Nanobody mutations against a halobacterial output domain

The edge of a beta strand offers backbone groups that need hydrogen-bond partners in just the right geometry. The site considered here combines such an edge with nonpolar side chains and several acidic ones, so a binder must reckon with shape, water and charge together. The target is a halobacterial output domain-containing protein from Halogeometricum borinquense, and the binder is a 120-residue nanobody. Every structure and effect described here is computed rather than measured.

Target sequence: MTGTKASNGDAGSETTQGREEMALKIVSVIADAKGCKPLDLKPLYWVVDTEAIEQLVEQSSTVSFEISFDYEGGQVTVTSDGNITYEMADE

Starting nanobody: QVQLQESGGGLVQPGGSLRLSCAASGSLFNLISMGWYRQDPGKGRELVALIYIGRDTKYAGSVKGRFTISRDNAKNTVYLEMSSLKPEDTAVYYCNALVQIGPNFYVQFWGQGTQVTVSS

A model of the two together, with the target as the first chain:
């Protein structure tokens, strides 16, 4: 579920910010790669467990990993150092 | 979380042998494969050998016949027996584990690497 970030007052440190922050970053990267707006993409939680992604990212200082999944016709890769890459299958 | 610890690297002469070990700790449910990759500085990681949960193995062509991968399920440990070593086998060797944590959701875990140097 999208938590409302109270960002106008910069109160984005609510309990849901960690879970939503990486998911929003992933969607933003893919939207940029496809030349569209984030709202043009399927919600990420329809295709992957976004909670599991956030939990792995929270442990990135102690574990070296690389997450991969398919999204919007390409493959997303998220590394433990925080890099997000996207490779379109049809390009 | 999953942690992988490599051991067994070192310096050997051409024609020599080494045995690499990789112990896995943490939760490995839905393990697909474990294995070894190697890397020279500034280059991508190259597959060396994989062993799948069903025990099928895959080797890079350059090591086939010289390297043998095996797994001890009781200890969640994989081994790479390396023989007839050549200078071109010099690299950092990384343990790798591939797990599936959801229908469309894969994670590779990596060890810290162990140096293998083949030099006279």
């Amino acid at each position: 579920m999208t938590g409302t970030k109270a960002s106008n007052g910069d109160a984005g440190s609510e309990t849901t910010q960690g879970r939503e922050e990486m998911a929003l970053k992933i969607v933003s990267v893919i939207a940029d790669a496809k030349g569209c707006k984030p709202l043009d993409l399927k919600p990420l939680y329809w295709v992957v467990d976004t909670e599991a992604i956030e939990q792995l990212v929270e442990q990135s200082s102690t574990v070296s990993f690389e997450i991969s999944f398919d999204y919007e016709g390409g493959q997303v890769t998220v590394t433990s150092d925080g890099n997000i890459t996207y490779e379109m299958a049809d390009e | 979380q999953v942690q992988l610890q490599e051991s067994g690297g070192g310096l050997v002469q051409p024609g020599g042998s080494l045995r690499l070990s990789c112990a896995a700790s943490g939760s490995l449910f839905n393990l697909i494969s474990m294995g070894w990759y190697r890397q020279d500085p500034g280059k991508g990681r190259e597959l060396v050998a994989l062993i799948y949960i069903g025990r099928d193995t895959k080797y890079a062509g350059s090591v086939k016949g010289r390297f043998t991968i095996s797994r001890d399920n009781a200890k969640n440990t994989v081994y790479l027996e390396m023989s007839s070593l050549k200078p071109e086998d010099t690299a950092v060797y990384y343990c790798n584990a591939l797990v599936q944590i959801g229908p469309n959701f894969y994670v590779q875990f990596w060890g810290q690497g162990t140096q293998v140097t083949v030099s006279s």

Numbering runs sequentially along each chain, without an antibody scheme. At the start, the nanobody's CDR3 loop lies along a target strand. Binder Y106, Q108 and framework W110 form backbone hydrogen bonds with target S68, E66 and S64, respectively. Between them, binder F105, V107 and F109 rest on a largely nonpolar surface.

Each mutant is built on the working design, the best so far, and compared with it. Its mutations carry forward only if it does better. All mutations are in the binder, and in CDR3 unless noted.

Q: What happens to binding in the V99I, Q100R, Q108D mutant?

A: It is predicted to go down. Binder V99 and Q100 have no steady hold on the target, while Q108 pairs with the backbone of target E66. The mutant cannot be placed reliably on the target, so its contacts offer no explanation.

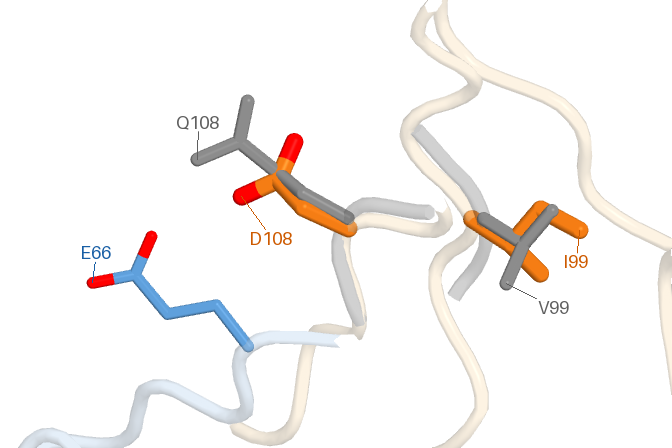
Q108D and V99I with target E66, showing old side chains in gray, new ones in orange and target residues in blue. Dashes in these pictures mark polar contacts in a single prediction; some don't hold up in repeat predictions, and the text doesn't count them.

Q: Does F105M with V107P and Q108R help, hurt or make no difference?

A: It is expected to hurt. Binder F105 lies against target D49, A52, I53 and I67, and V107 also touches I67. No dependable arrangement emerges for the mutant. Proline restricts the backbone and may distort the paired strand, though it is not tested alone.

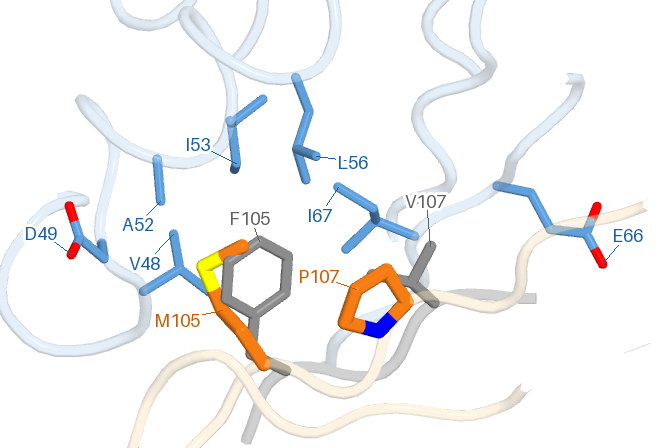
F105M and V107P with target residues including A52, I53 and I67.

Q: Is the Y106E, F109Y mutant an upgrade or a downgrade?

A: A predicted downgrade. Binder E106 keeps the backbone bond to target S68, and Y109 still meets target V63 and F65, so the contacts do not explain the loss. Possible costs are an added negative charge facing an acidic target and a hydroxyl on a nonpolar surface.

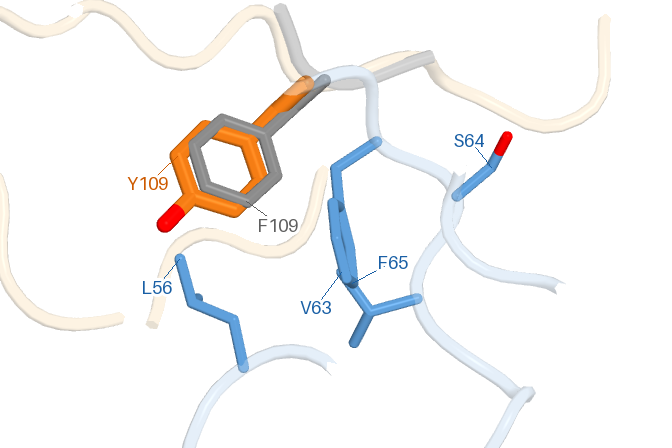
F109Y with target L56, V63, S64 and F65.

Q: Imagine the working design with Y106M and V107F. How does its affinity compare?

A: Its predicted affinity is much lower. Neither the bond to target S68 nor the contact with target I67 can be confirmed, because the mutant's position is uncertain. Valine is compact and suits a strand, and a phenyl ring may be too bulky in its place.

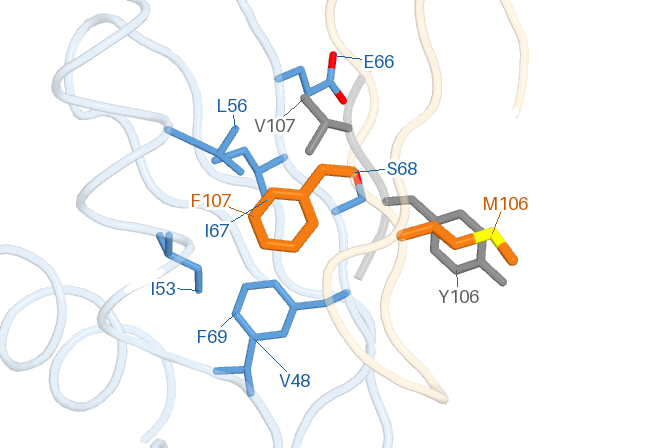
V107F and Y106M with target residues including L56, I67 and S68.

Q: How do N104M and Y106D affect affinity?

A: Computed affinity decreases sharply. Binder N104 rests on target D70 and hydrogen-bonds to its backbone, and methionine lacks asparagine's side-chain amide. Aspartate at 106 adds negative charge and is a poor strand former. With no trustworthy complex, these possible costs cannot be separated.

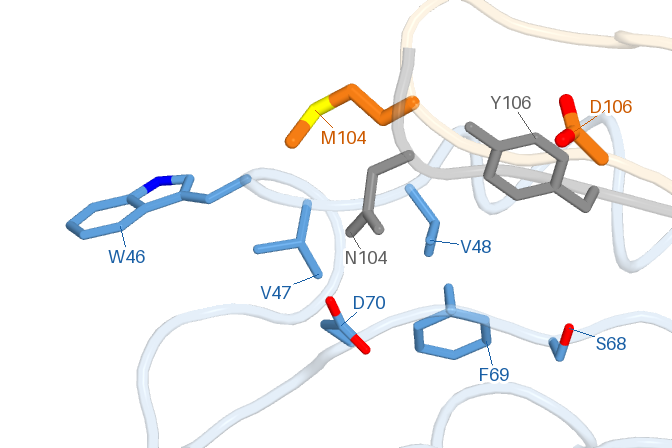
N104M and Y106D with target residues including S68, F69 and D70.

Q: What happens to binding with N104Y and F105Y?

A: It likely goes down a long way. The mutant finds no convincing fit. A large ring replaces the small amide beside target D70, and the ring at 105 gains a hydroxyl, which may be costly to bury near target I53 and I67.

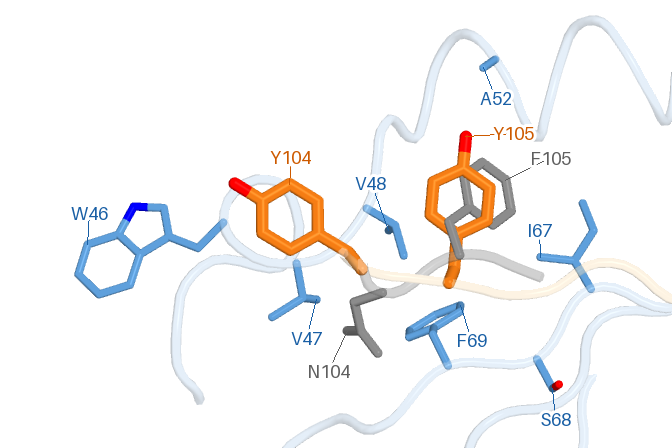
F105Y and N104Y with target residues including V48, A52 and I67.

Q: Do V99I and Q108E help, hurt or leave binding alone?

A: They are predicted to hurt. Binder V99 has no steady target contact, and Q108 bonds to target E66 through backbone atoms that glutamate also has. Yet the mutant's placement is unreliable, leaving the cause open.

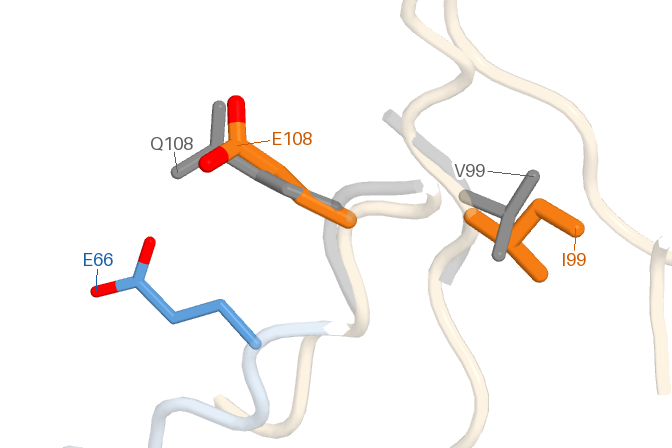
Q108E and V99I with target E66.

Q: For binding, is I101T with N104L an upgrade or a downgrade?

A: A large downgrade, by prediction. Binder I101 only grazes target A52 and L56, and threonine makes that position more polar. Leucine at 104 is close to asparagine in size but has no side-chain hydrogen-bonding groups. The modelled complex is too uncertain to show which change matters.

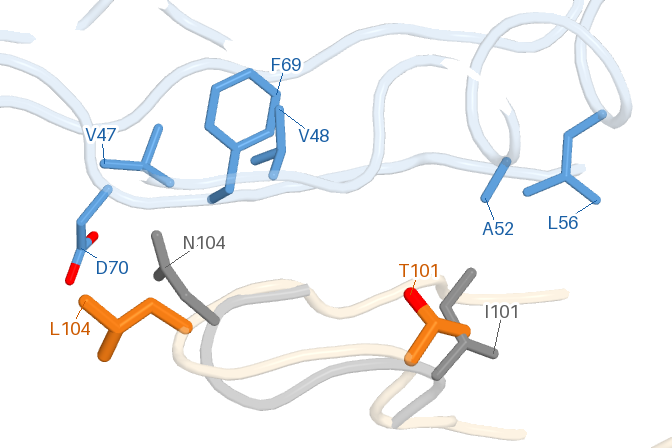
N104L and I101T with target residues including A52, L56 and D70.

Q: Suppose the only changes are N104F and F109I. How does affinity compare?

A: Expected affinity is far lower, and no clear binding arrangement remains. Binder F109 covers target V63 and F65. Isoleucine is also nonpolar but may not replace that broad, flat ring, while F104 adds bulk where an amide meets target D70.

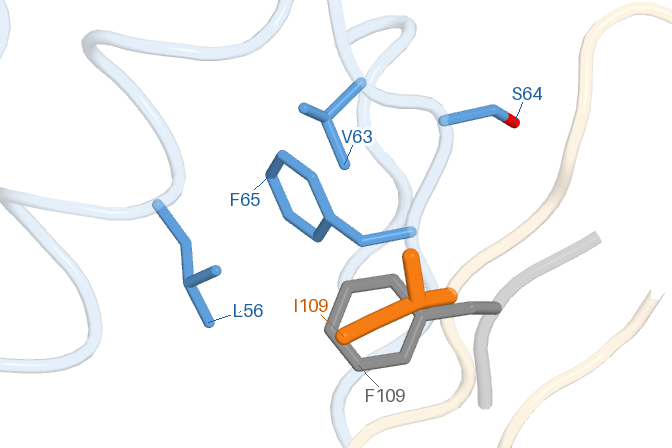
F109I with target L56, V63, S64 and F65.

Q: What is the effect of N104S, Y106F and V107F on affinity?

A: Predicted affinity decreases greatly, and the mutant's contacts cannot be read reliably. The first two mutations shorten the side chain beside target D70 and remove a hydroxyl at 106. This is another heavy loss involving V107F, consistent with limited room over target I67, though other mutations accompany it both times.

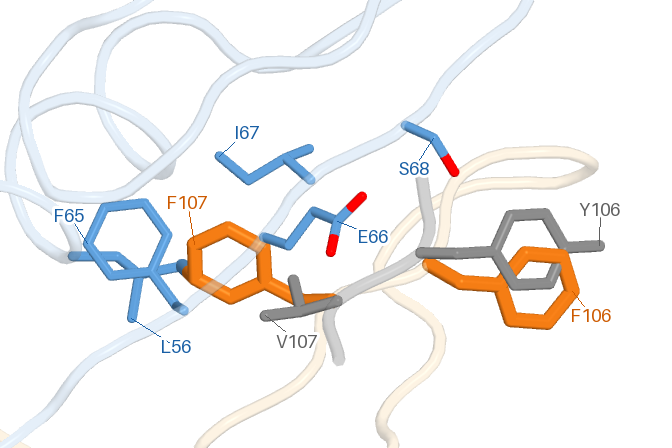
V107F and Y106F with target residues including L56, I67 and S68.

Q: What happens to binding in the I101L, Y106R mutant?

A: It likely goes up, and this becomes the working design. Binder R106 keeps the backbone bond to target S68. L101 loses isoleucine's faint touch on target A52 and L56, while binder N104 gains contact with target F69. Arginine's positive charge may suit the acidic target, but no salt bridge appears, and neither mutation can claim the gain alone.

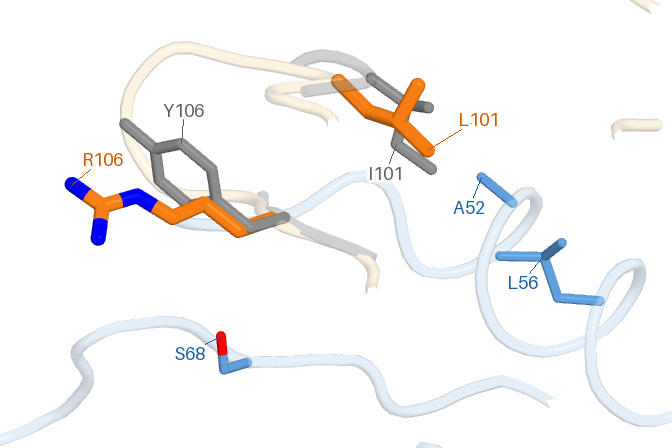
Y106R and I101L with target A52, L56 and S68.

Q: Is N104D with R106P helpful, harmful or neutral?

A: Very harmful, in the prediction, with no credible placement on the target. Proline lacks the backbone NH used in strand pairing, which plausibly disrupts the link to target S68. Aspartate at 104 also brings negative charge toward target D70.

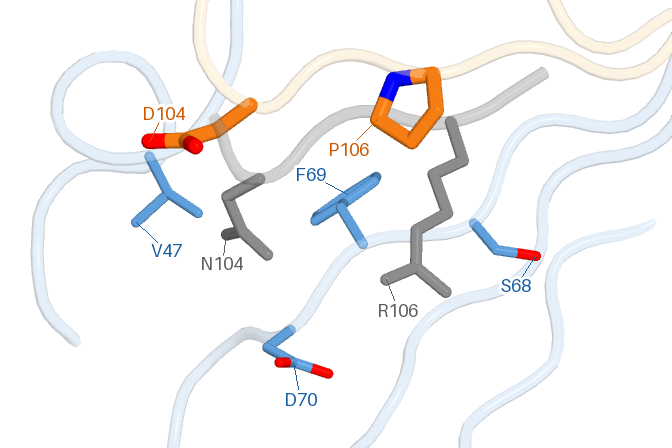
N104D and R106P with target V47, S68, F69 and D70.

Q: Is the N104G, V107G, F109H mutant an upgrade or a downgrade?

A: A steep predicted downgrade. In the working design, binder N104 meets target F69 and D70, V107 meets I67, and F109 covers L56, V63 and F65. The mutant removes two of these side chains and makes the third more polar. It has no well-defined position, possibly because so much nonpolar contact goes at once.

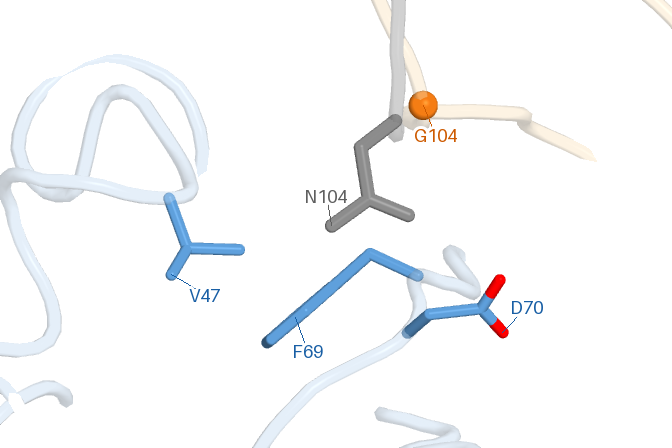
N104G with target V47, F69 and D70.

Q: Picture the working design with N104M, F105I and Q108N. Where does its affinity stand?

A: Modelled affinity is lower. Binder N108 keeps the backbone bond to target E66, but M104 leaves target F69 and D70 for V47. I105 touches target V48 in place of D49, A52, I53 and I67, and binder F109 loses target V63. The loop appears to sit differently and cover the nonpolar patch less well.

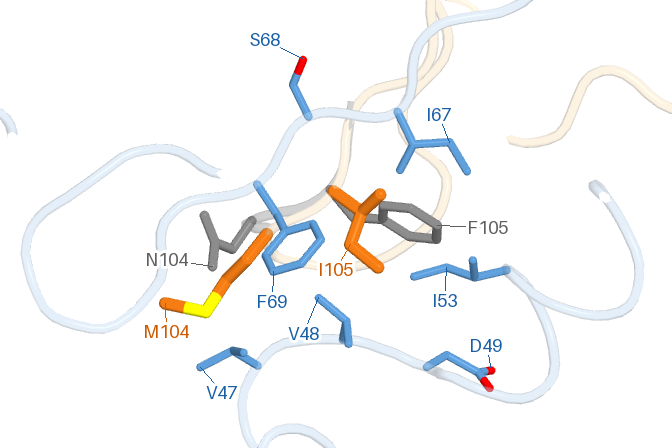
F105I and N104M with target residues including V47, V48, I53 and I67.

Q: How does affinity respond to N104G and F105M?

A: Computed affinity increases, and both mutations join the working design. Binder G104 gives up the hydrogen bond to target D70 and only brushes V48, S68, F69 and D70. M105 keeps target I53 and I67 and trades D49 and A52 for V48 and F69. Glycine's freedom may let the flexible methionine settle among these nonpolar groups. Each mutation appears earlier in a losing mutant, so context evidently matters.

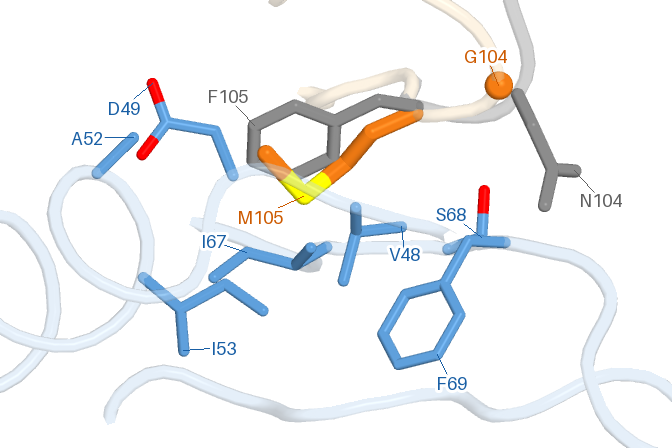
F105M and N104G with target residues including V48, I53, I67 and F69.

Q: What happens to binding with R106L and Q108E?

A: It is expected to go down. The backbone bonds to target S68 and E66 both survive, but binder E108 now sits close to the like charge of target E66, and the positive charge at 106 is gone. An electrostatic cost is plausible, though it cannot be assigned to either mutation.

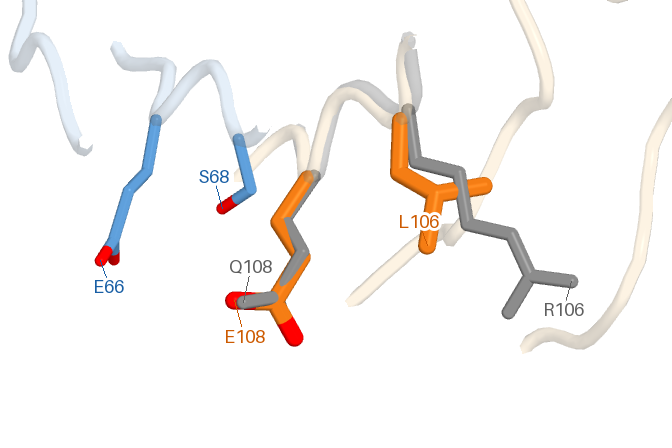
Q108E and R106L with target E66 and S68.

Q: Do M105L, Q108F and F109M help, hurt or change nothing?

A: They are predicted to hurt badly, and the mutant does not dock convincingly. Branched leucine may fit less well than methionine among target V48, I53, I67 and F69. The ring covering target L56, V63 and F65 also goes, and a new ring at 108, beside target E66, is unlikely to replace it.

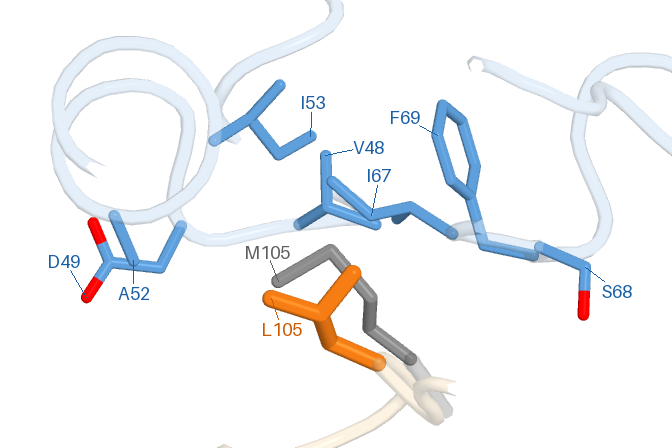
M105L with target residues including V48, I53, I67 and F69.

Q: Is the M34R, G102S, Q108D mutant an upgrade or a downgrade?

A: A predicted upgrade, and it becomes the working design. Binder position 34, in CDR1, has no steady target contact before or after. S102 now grazes target D49, and binder M105 gains contact with D49 too. D108 keeps the backbone bond to target E66 despite their nearby like charges. The contacts explain the gain only partly, and Q108D may simply be tolerated.

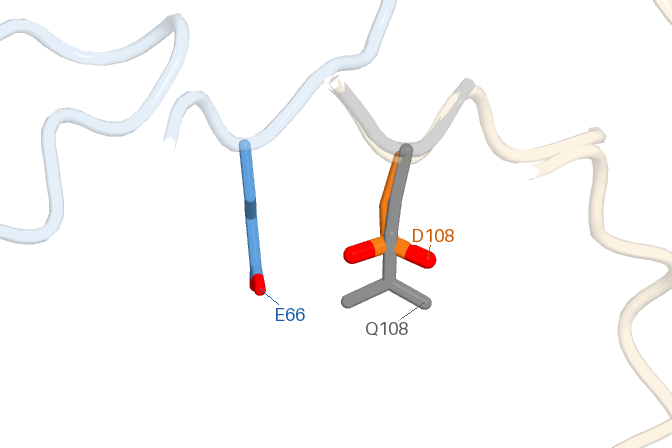
Q108D with target E66.

This last working design is the best overall, carrying M34R, I101L, G102S, N104G, F105M, Y106R and Q108D. It is predicted to bind far better than the starting nanobody, though its interface is modelled with only moderate confidence.

Final nanobody: QVQLQESGGGLVQPGGSLRLSCAASGSLFNLISRGWYRQDPGKGRELVALIYIGRDTKYAGSVKGRFTISRDNAKNTVYLEMSSLKPEDTAVYYCNALVQLSPGMRVDFWGQGTQVTVSS

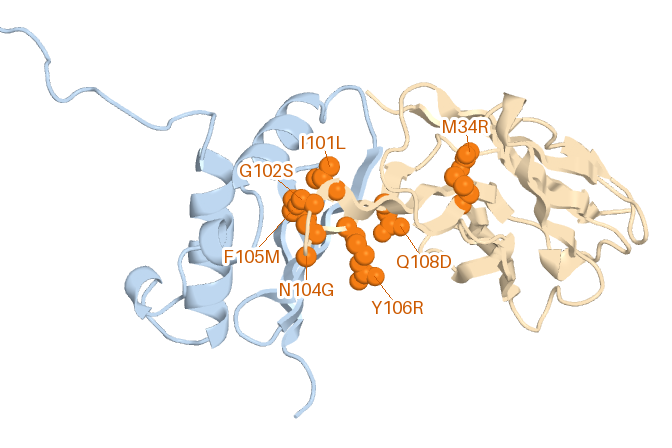
The final complex, with the target in pale blue, the binder in pale orange and side chains that differ from the start as orange spheres.

The predictions favor a binder that extends the target's sheet, with positions 106, 108 and 110 pairing through their backbones with target S68, E66 and S64. Arginine is the favored residue at 106. Several side chains preserve the pairing at 108, and a negative charge there occurs in both winning and losing mutants.

The nonpolar contacts favor flexible methionine at binder 105, together with glycine at 104, against target V48, D49, I53, I67 and F69. They also favor compact valine at 107 against target L56 and I67, and phenylalanine at 109 against L56, V63 and F65. At the margins of the final interface, binder L101 meets target A52, W110 meets F65, and framework Q1 touches Q59 and V63 and hydrogen-bonds to T62.

The predictions argue against proline in the paired strand, large side chains at 104, acidic residues at 106, and replacing V107 or F109. Because every mutant combines mutations, these preferences are inferred from combinations rather than established one residue at a time.